Engineer: The target is YigI, a medium/long-chain acyl-CoA thioesterase from Escherichia coli O6:H1: MSAVLTAEQALKLVGEMFVYHMPFNRALGMELERYEKEFAQLAFKNQPMMVGNWAQSILHGGVIASALDVAAGLVCVGSTLTRHETISEDELRQRLSRMGTIDLRVDYLRPGRGERFTATSSLLRAGNKVAVARVELHNEEQLYIASATATYMVG

The starting design is a nanobody: QVQLVETGGGLVQPGGSLRLSCTASGFVFDFYSMNWVRQAPGKGLEWLSLIISFGGDTSYADSVKGRFTISRDNAKNTLYLQMNSLQPDDTAVYFCARAELSEREPSIEAIDHWGQGTQVTVSS

The two are predicted to dock like this:
Amino acid sequence: MSAVLTAEQALKLVGEMFVYHMPFNRALGMELERYEKEFAQLAFKNQPMMVGNWAQSILHGGVIASALDVAAGLVCVGSTLTRHETISEDELRQRLSRMGTIDLRVDYLRPGRGERFTATSSLLRAGNKVAVARVELHNEEQLYIASATATYMVG
Amino acid sequence: QVQLVETGGGLVQPGGSLRLSCTASGFVFDFYSMNWVRQAPGKGLEWLSLIISFGGDTSYADSVKGRFTISRDNAKNTLYLQMNSLQPDDTAVYFCARAELSEREPSIEAIDHWGQGTQVTVSS
């Protein structure tokens, strides 16, 4: 009989897996700043490897998309896993093993200039197998760099 | 029922090597940071090493850094400690220990389950 986790415990495990276990996200230096049932906030610092437009020293569009994808996944998966007060460890493991991005549509609004970037996500819809999130990227001066809508498999 | 069972202890000559194993059952092994802790004869508990939940990051006490390597195989529910360059003062009972859920920092106080321990003796 597997142990039963609270919503808070489940969110912490999801955050650990997404942000601190996945090698790509670790290489980007992502940090989880806030993680709640229907909201997530990530941050990362600029690095030379992240510059995509060498003529203008702005973030690579792939880096922007990756940050938005991780933030969206966190809120989509987290909201689904915390729908009830508790979830068993076995059910959590089973659901985590099946998660994945179905679709990510990014609007690149302004050049990705800055030293520190924050990706925030909020839940638009959560079904039993699919969830949808809205995500935004800002720099340290609150410049609105990009937005996205993401669809995630969560069941 | 959480169970942690250590194996691989024994008698070894100074400079030798041993690999300890710890088989876990009764919980989702992946979700927990795991520790090795030892207790030398007549002494208190000494934390040695931690590997975080899911794997990846590890930490070591200064006394064993560079000589001991912690690892985990989540598919087999098994924690390992590779011990190289063993010396007589490494003689102790070695315990496999589970940290409280979501604990990532070295702390004996944050350990919620212990194995029975396995004896390692380094002959002088």
């Amino acid at each position: 009989m597997s142990a039963v986790l609270t919503a808070e415990q489940a969110l912490k495990l999801v955050g650990e897996m997404f942000v601190y276990h996945m090698p790509f996200n670790r290489a980007l230096g992502m940090e989880l700043e806030r993680y709640e049932k229907e909201f997530a906030q990530l941050a990362f610092k600029n690095q030379p490897m992240m510059v995509g437009n060498w003529a203008q020293s702005i973030l690579h569009g792939g880096v922007i998309a990756s940050a938005l994808d991780v933030a969206a996944g966190l809120v989509c998966v987290g909201s689904t896993l915390t729908r009830h007060e508790t979830i068993s460890e076995d059910e959590l493991r089973q659901r985590l093993s099946r998660m994945g991005t179905i679709d990510l549509r990014v609007d690149y609004l302004r050049p990705g200039r800055g030293e520190r970037f924050t990706a925030t996500s909020s839940l638009l819809r959560a079904g039993n197998k699919v969830a949808v999130a809205r995500v935004e990227l800002h720099n340290e001066e609150q410049l609105y760099i990009a937005s996205a809508t993401a669809t995630y498999m969560v069941g | 029922q959480v169970q942690l069972v250590e194996t691989g202890g024994g008698l070894v000559q100074p400079g030798g090597s041993l690999r300890l194993s710890c088989t876990a059952s009764g919980f989702v092994f992946d979700f927990y940071s795991m520790n090795w802790v030892r207790q030398a004869p007549g002494k208190g508990l000494e934390w040695l090493s931690l590997i975080i939940s899911f794997g990846g990051d590890t930490s070591y006490a200064d006394s064993v850094k560079g000589r001991f390597t912690i690892s985990r195989d989540n598919a087999k529910n098994t924690l390992y400690l590779q011990m190289n360059s063993l010396q007589p003062d490494d003689t102790a009972v070695y315990f496999c220990a589970r940290a409280e859920l979501s604990e990532r920092e070295p702390s004996i106080e944050a350990i919620d389950h212990w194995g029975q321990g396995t004896q390692v003796t380094v002959s002088s």

How does it sit?

Analyst: All structures and binding effects here are computed rather than measured, and may be mistaken. Numbering runs sequentially along each chain, with no antibody scheme.

In CDR1, F31 nestles among target L5, L13, E89, L92 and R93, while Y32 and the V28 backbone hydrogen-bond to target E89. In CDR2, F54 rests against target L13, M17 and H21, and D57 forms a salt bridge with target R26. CDR3 meets the target's first helix through L101, S102 and R104.

Engineer: Binder L101 touches target L5, Q9 and L13, and S102 touches target K12. What do L101→I and S102→G do?

Analyst: Computed binding is about level, so the starting design remains the template, the best design so far. Isoleucine keeps the same partners, as suits a similar hydrophobic side chain, and the glycine backbone hydrogen-bonds to target K12.

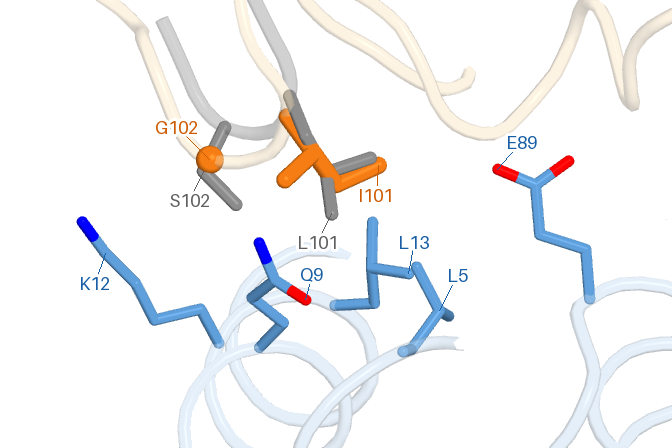
L101→I and S102→G, with old side chains gray, new ones orange, and target L5, Q9, K12, L13 and E89 blue. Throughout, dashed lines are the polar contacts of just the one model drawn; the text counts only contacts that most of the models share.

Engineer: What about F31→V, in the target's leucine patch, with R104→Q, at the salt bridge to target E16?

Analyst: The predicted loss is large, and the variant has no reliable placement. Valine may underfill the patch and glutamine lacks the charge, but their effects can't be separated.

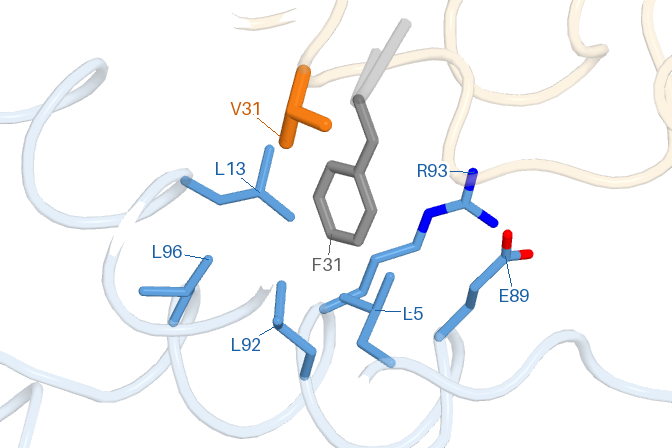
F31→V with target L5, L13, E89, L92, R93 and L96.

Engineer: And L101→N with S102→E, facing target L13 and K12?

Analyst: This variant underperforms in silico. E102 gains a salt bridge to target K12, but N101 only grazes target L5 and E89. The lost hydrophobic packing probably outweighs the new charge pair.

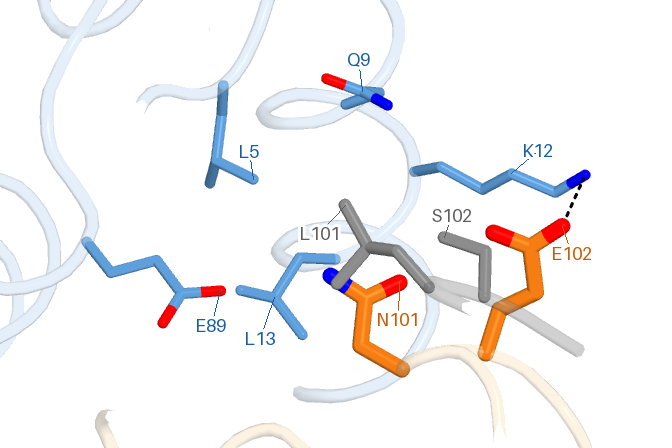
L101→N and S102→E with target L5, Q9, K12, L13 and E89.

Engineer: Binder E100 has no lasting contact. What if E100→A accompanies S102→G, beside target K12?

Analyst: The predicted effect is neutral, and the template stays. A100 finds no partner and G102 hardly reaches the target. Binder I52 and S53 pick up target H21, perhaps offsetting R104's lost hold on target E16.

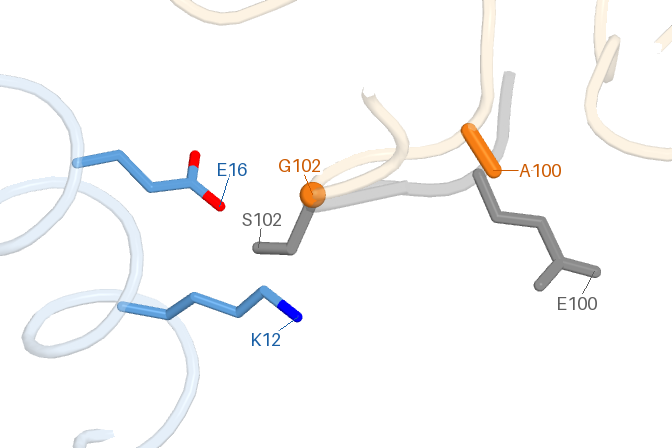
S102→G and E100→A with target K12 and E16.

Engineer: Now take D30→E, S53→P, F54→D and S102→G. Beforehand, D30 has no steady partner, S53 skims target E16, F54 lies against target L13, M17 and H21, and S102 meets target K12.

Analyst: This is predicted to bind better and becomes the template. The pose shifts: E30 forms a salt bridge with target R93, D54 forms one with target R26, and binder I52, P53, D54 and R104 all touch target H21. G102 makes little contact. Matching acids to the target's arginines plausibly helps, though no single substitution can take the credit.

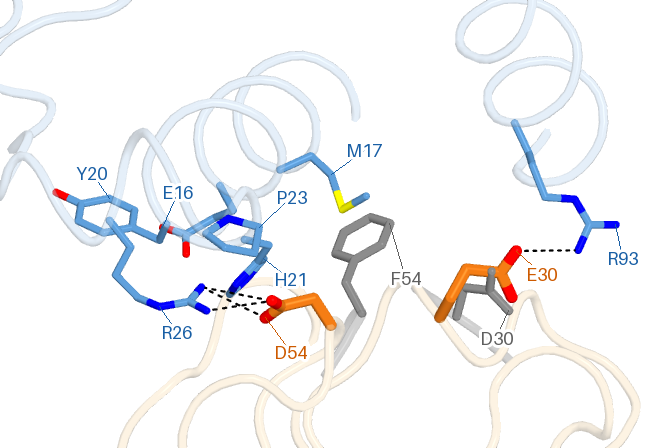
F54→D and D30→E with target M17, H21, P23, R26 and R93.

Engineer: Binder G26 brushes target M1, and G102 brushes target K12 and E16. How do G26→W and G102→N fare?

Analyst: Computed binding goes down. Tryptophan gains nothing, while asparagine settles against target K12 and E16. Binder R104 stops packing against that glutamate, so crowding is a possible cause.

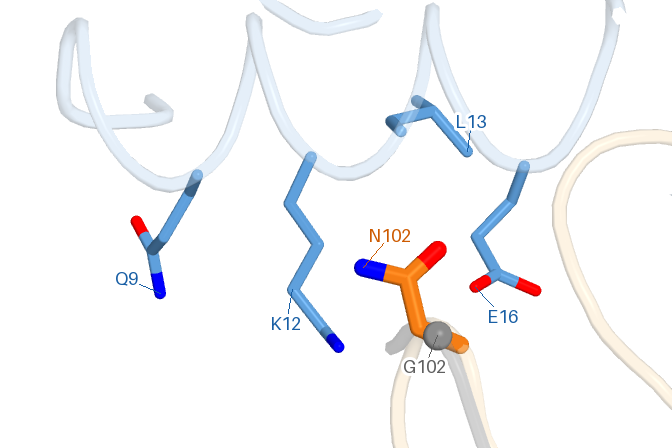
G102→N with target Q9, K12, L13 and E16.

Engineer: Suppose G26→I, near target M1, comes with L101→Q, where leucine now touches target Q9 and L13.

Analyst: The predicted effect is strongly negative. I26 stays peripheral, and Q101 keeps only target L13. As with asparagine, a polar amide seems a poor replacement for leucine, although position 26 may contribute.

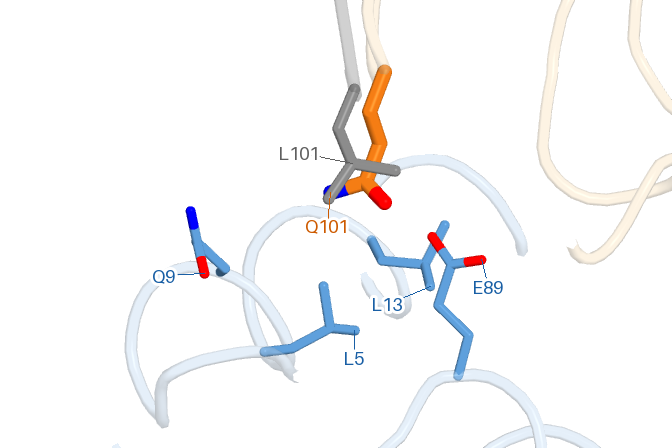
L101→Q with target L5, Q9, L13 and E89.

Engineer: What of F27→D and Y32→T? F27 scarcely reaches target E89, while Y32 leans on it and hydrogen-bonds to it.

Analyst: The variant is predicted to bind far worse, with no dependable pose. Threonine is probably too short to replace tyrosine, and aspartate may repel target E89 or unsettle the loop.

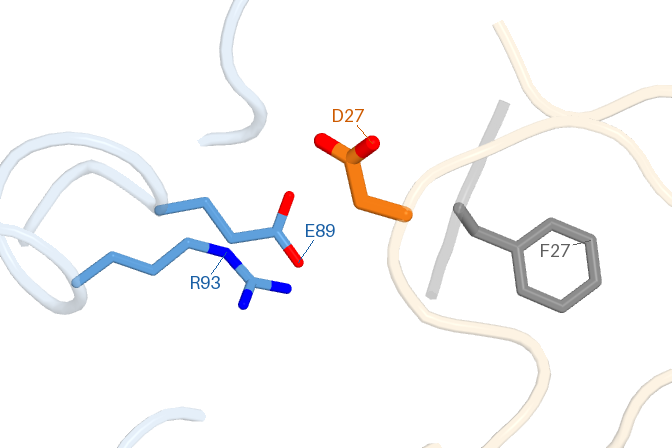
F27→D with target E89 and R93, the template overlaid on the variant's pose.

Engineer: Binder E30 and D54 pair with target R93 and R26. What happens with E30→D and D54→G?

Analyst: There is a predicted loss. D30 still bridges to target R93, but G54 holds neither target R26 nor H21. That points toward the missing side chain at 54, though binder R104 also loses packing.

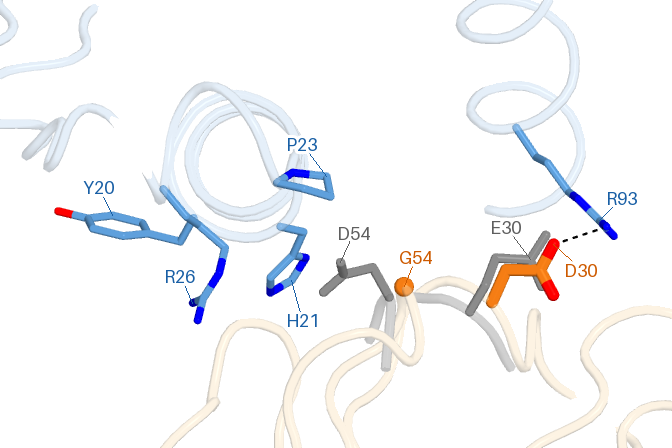
D54→G and E30→D with target Y20, H21, P23, R26 and R93.

Engineer: And Y32→H with P53→Y, where the old residues contact target E89 and H21 respectively?

Analyst: The pair underperforms in silico. Y53 hydrogen-bonds to target E16 and spreads over target M17, Y20 and H21, but H32 nearly loses target E89. The added surface apparently cannot make up for that.

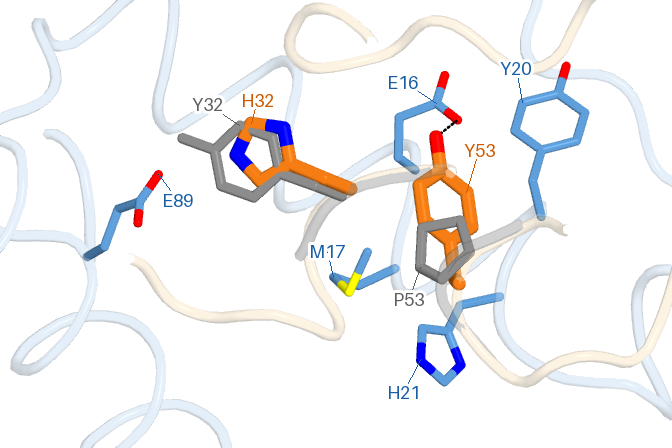
P53→Y and Y32→H with target E16, M17, Y20, H21 and E89.

Engineer: Binder S33 has no steady partner, and L101 touches target Q9 and L13. What do S33→I and L101→I give?

Analyst: Computed binding goes up, and both enter the template. I33 reaches target H21, I101 lies against target K12 and L13, and binder D54 moves its packing from target H21 to P23. Since L101→I is part of an earlier neutral variant, the new nonpolar contact at 33 is the likelier cause.

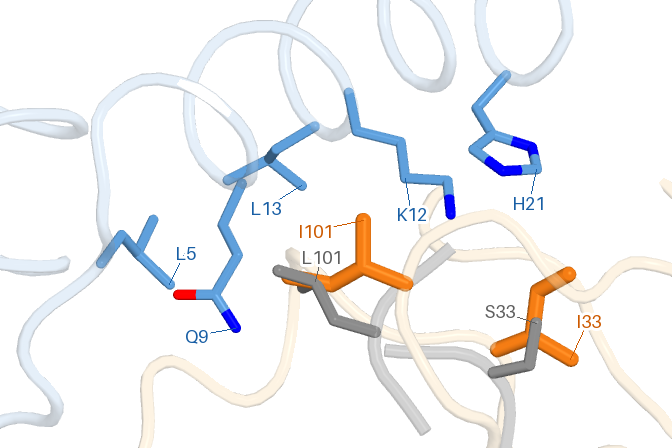
L101→I and S33→I with target L5, Q9, K12, L13 and H21.

Engineer: How about D57→S and E100→A? D57 now only skims target R26, and E100 remains unengaged.

Analyst: Predicted binding hardly moves, so neither is kept. Neither new side chain holds the target, and a backbone hydrogen bond from binder G26 to target A3 brings no evident benefit.

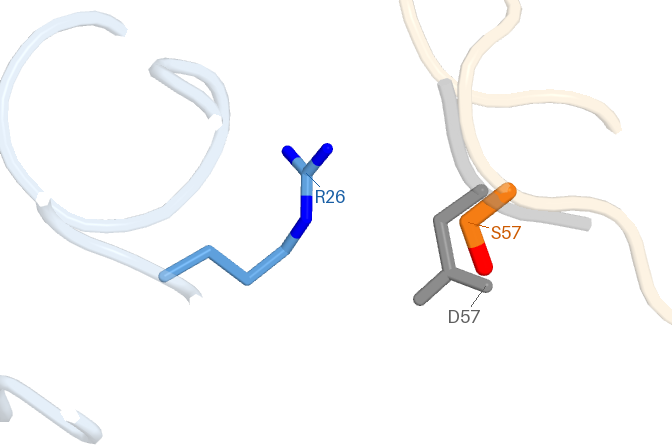
D57→S with target R26.

Engineer: And E100→A with E109→G, both at positions without stable contact?

Analyst: They tie with the template in silico and are set aside. Contacts are unchanged, suggesting these acids matter little to the interface.

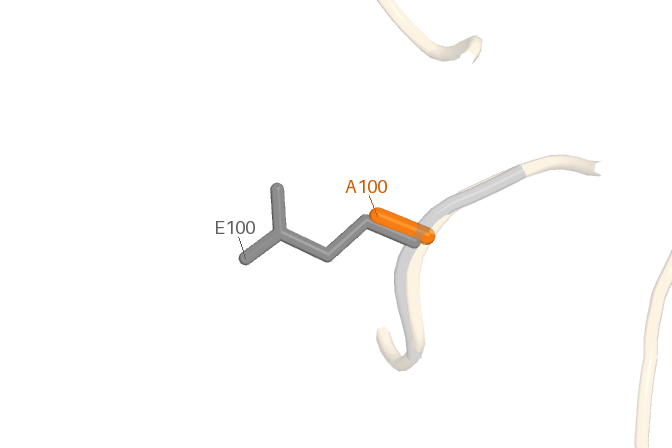
E100→A, with no target residue near enough to draw.

Engineer: Consider F31→R, Y32→H, G102→H and R104→F. Both old aromatics touch target E89, F31 also meets target L13, L92 and R93, G102 grazes target K12 and E16, and R104 engages target E16 and Y20.

Analyst: Computed binding falls sharply, and no trustworthy pose emerges. Putting a charge among leucines while removing a hydrogen bond and a salt bridge could explain it, but the shares are unknown.

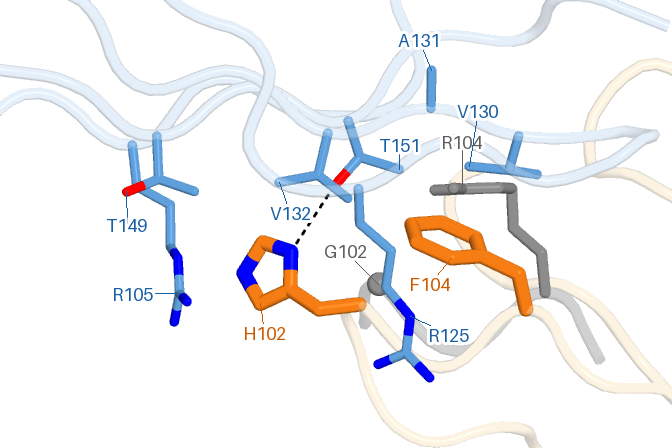
R104→F and G102→H with target R105, R125, V130 and T149, the template overlaid on the variant's pose.

Engineer: Binder P53 rests on target M17 and H21, and D54 on target P23. What about P53→S and D54→I?

Analyst: There is no clear predicted change, and the template stands. S53 hydrogen-bonds to target H21, and I54 touches target M17. Position 54 apparently needn't be acidic when other contacts compensate.

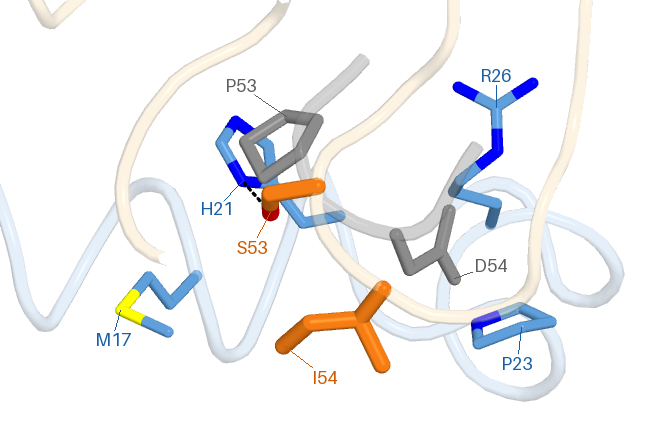
D54→I and P53→S with target M17, H21, P23 and R26.

Engineer: What if P53→Y, at that same site, comes with F27→H, on the fringe of target E89?

Analyst: The prediction is about even, so neither carries forward. H27 stays marginal, and Y53 again covers target E16, M17, Y20 and H21. Binder E30 trades target R93 for H21, which binder I33 loses, so gains and losses may cancel. Tyrosine's tolerance here casts suspicion on Y32→H in the earlier pairing.

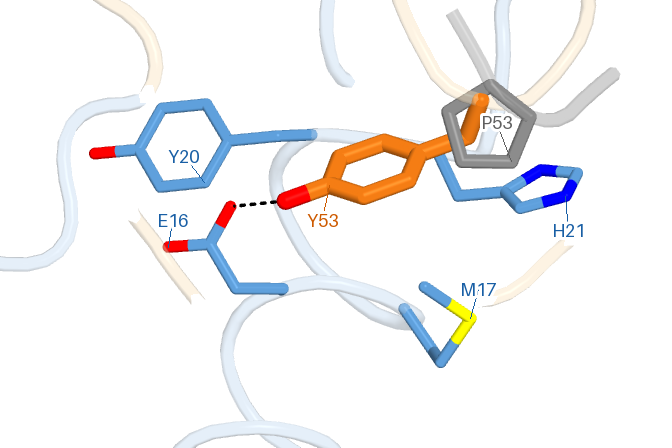
P53→Y with target E16, M17, Y20 and H21.

Engineer: Take F31→V, P53→T, D54→T and R104→F, at the contacts with the target's leucine patch, H21, P23 and E16 respectively.

Analyst: A large predicted loss follows, with the placement too uncertain to read. Every variant replacing both F31 and R104 behaves this way, suggesting that at least one is an anchor.

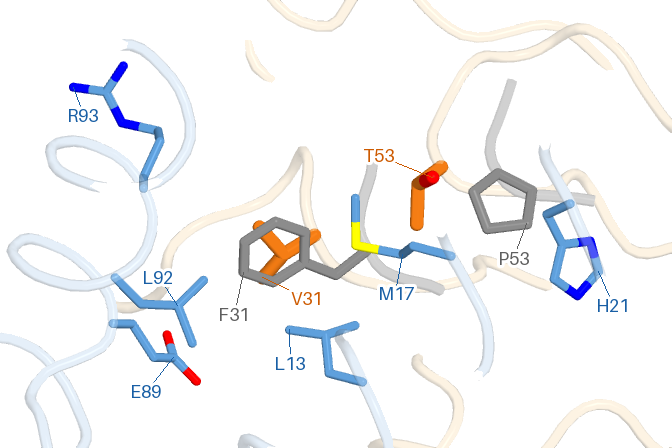
F31→V and P53→T with target L13, M17, H21, E89, L92 and R93.

Engineer: And P53→G with R104→Y? The proline touches target M17 and H21, the arginine target E16 and Y20.

Analyst: This is predicted to bind much worse. G53 only brushes target H21, and Y104 has no lasting contact. Binder F31 is intact, so the result supports a role for the arginine, although glycine may also loosen CDR2.

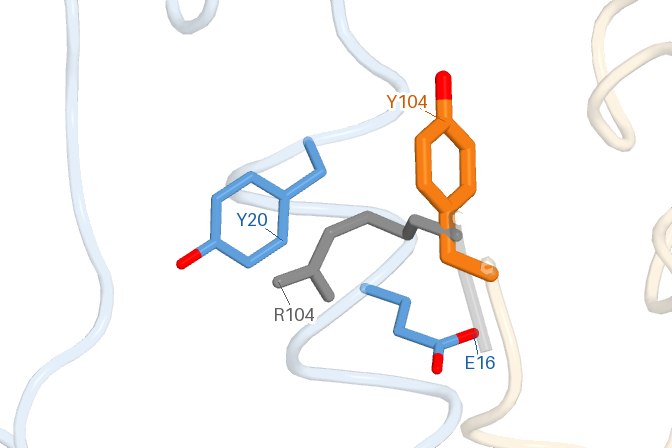
R104→Y with target E16 and Y20.

Engineer: What do D57→S and E103→R do? D57 grazes target R26, and E103 has no steady partner.

Analyst: The variant slightly outperforms the template in silico and replaces it. Neither new residue makes a stable contact, so the contacts don't explain the small gain.

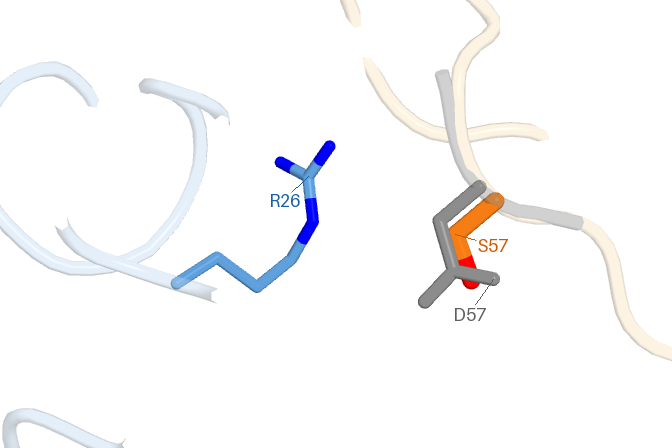
D57→S with target R26.

Engineer: Which design is best overall?

Analyst: That latest template: QVQLVETGGGLVQPGGSLRLSCTASGFVFEFYIMNWVRQAPGKGLEWLSLIIPDGGSTSYADSVKGRFTISRDNAKNTLYLQMNSLQPDDTAVYFCARAEIGRREPSIEAIDHWGQGTQVTVSS

It carries D30→E, S33→I, S53→P, F54→D, D57→S, L101→I, S102→G and E103→R. It is predicted to bind far better than the start, with a confidently modelled interface.

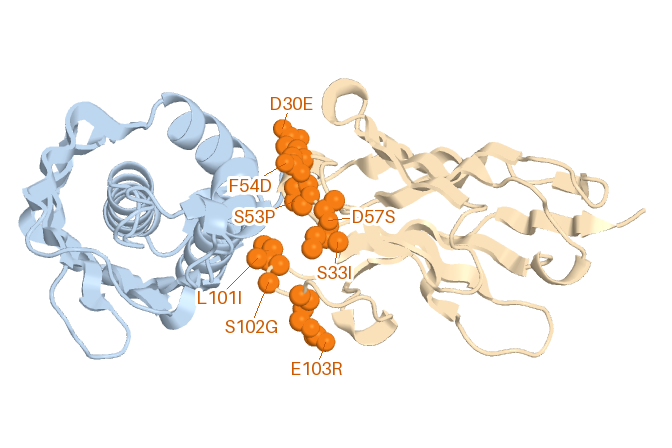
The final complex, with the target pale blue, the binder pale orange, and side chains that differ from the start as orange spheres.

Engineer: So what does this target want from a binder?

Analyst: The predictions favor an aromatic CDR1 core, with F31 against target L13, E89, L92 and R93, and Y32 and the V28 backbone hydrogen-bonding to target E89. In CDR3 they favor leucine or isoleucine at 101, against target L13, and arginine at 104, reaching target E16 and Y20.

Around that core, predicted gains come with nonpolar packing on target H21 from binder I33, I52 and P53, and with acids at binder 30 and 54 facing target R93 and R26. Positions 53 and 54 accept some alternatives that keep contact, and serine or glycine suits 102.

The predictions disfavor variants with polar amides at 101, glycine at 53 or 54, bulk at 26 or 102, or replacements for F31, Y32 or R104. Because these substitutions all come in combination, each preference is an inference.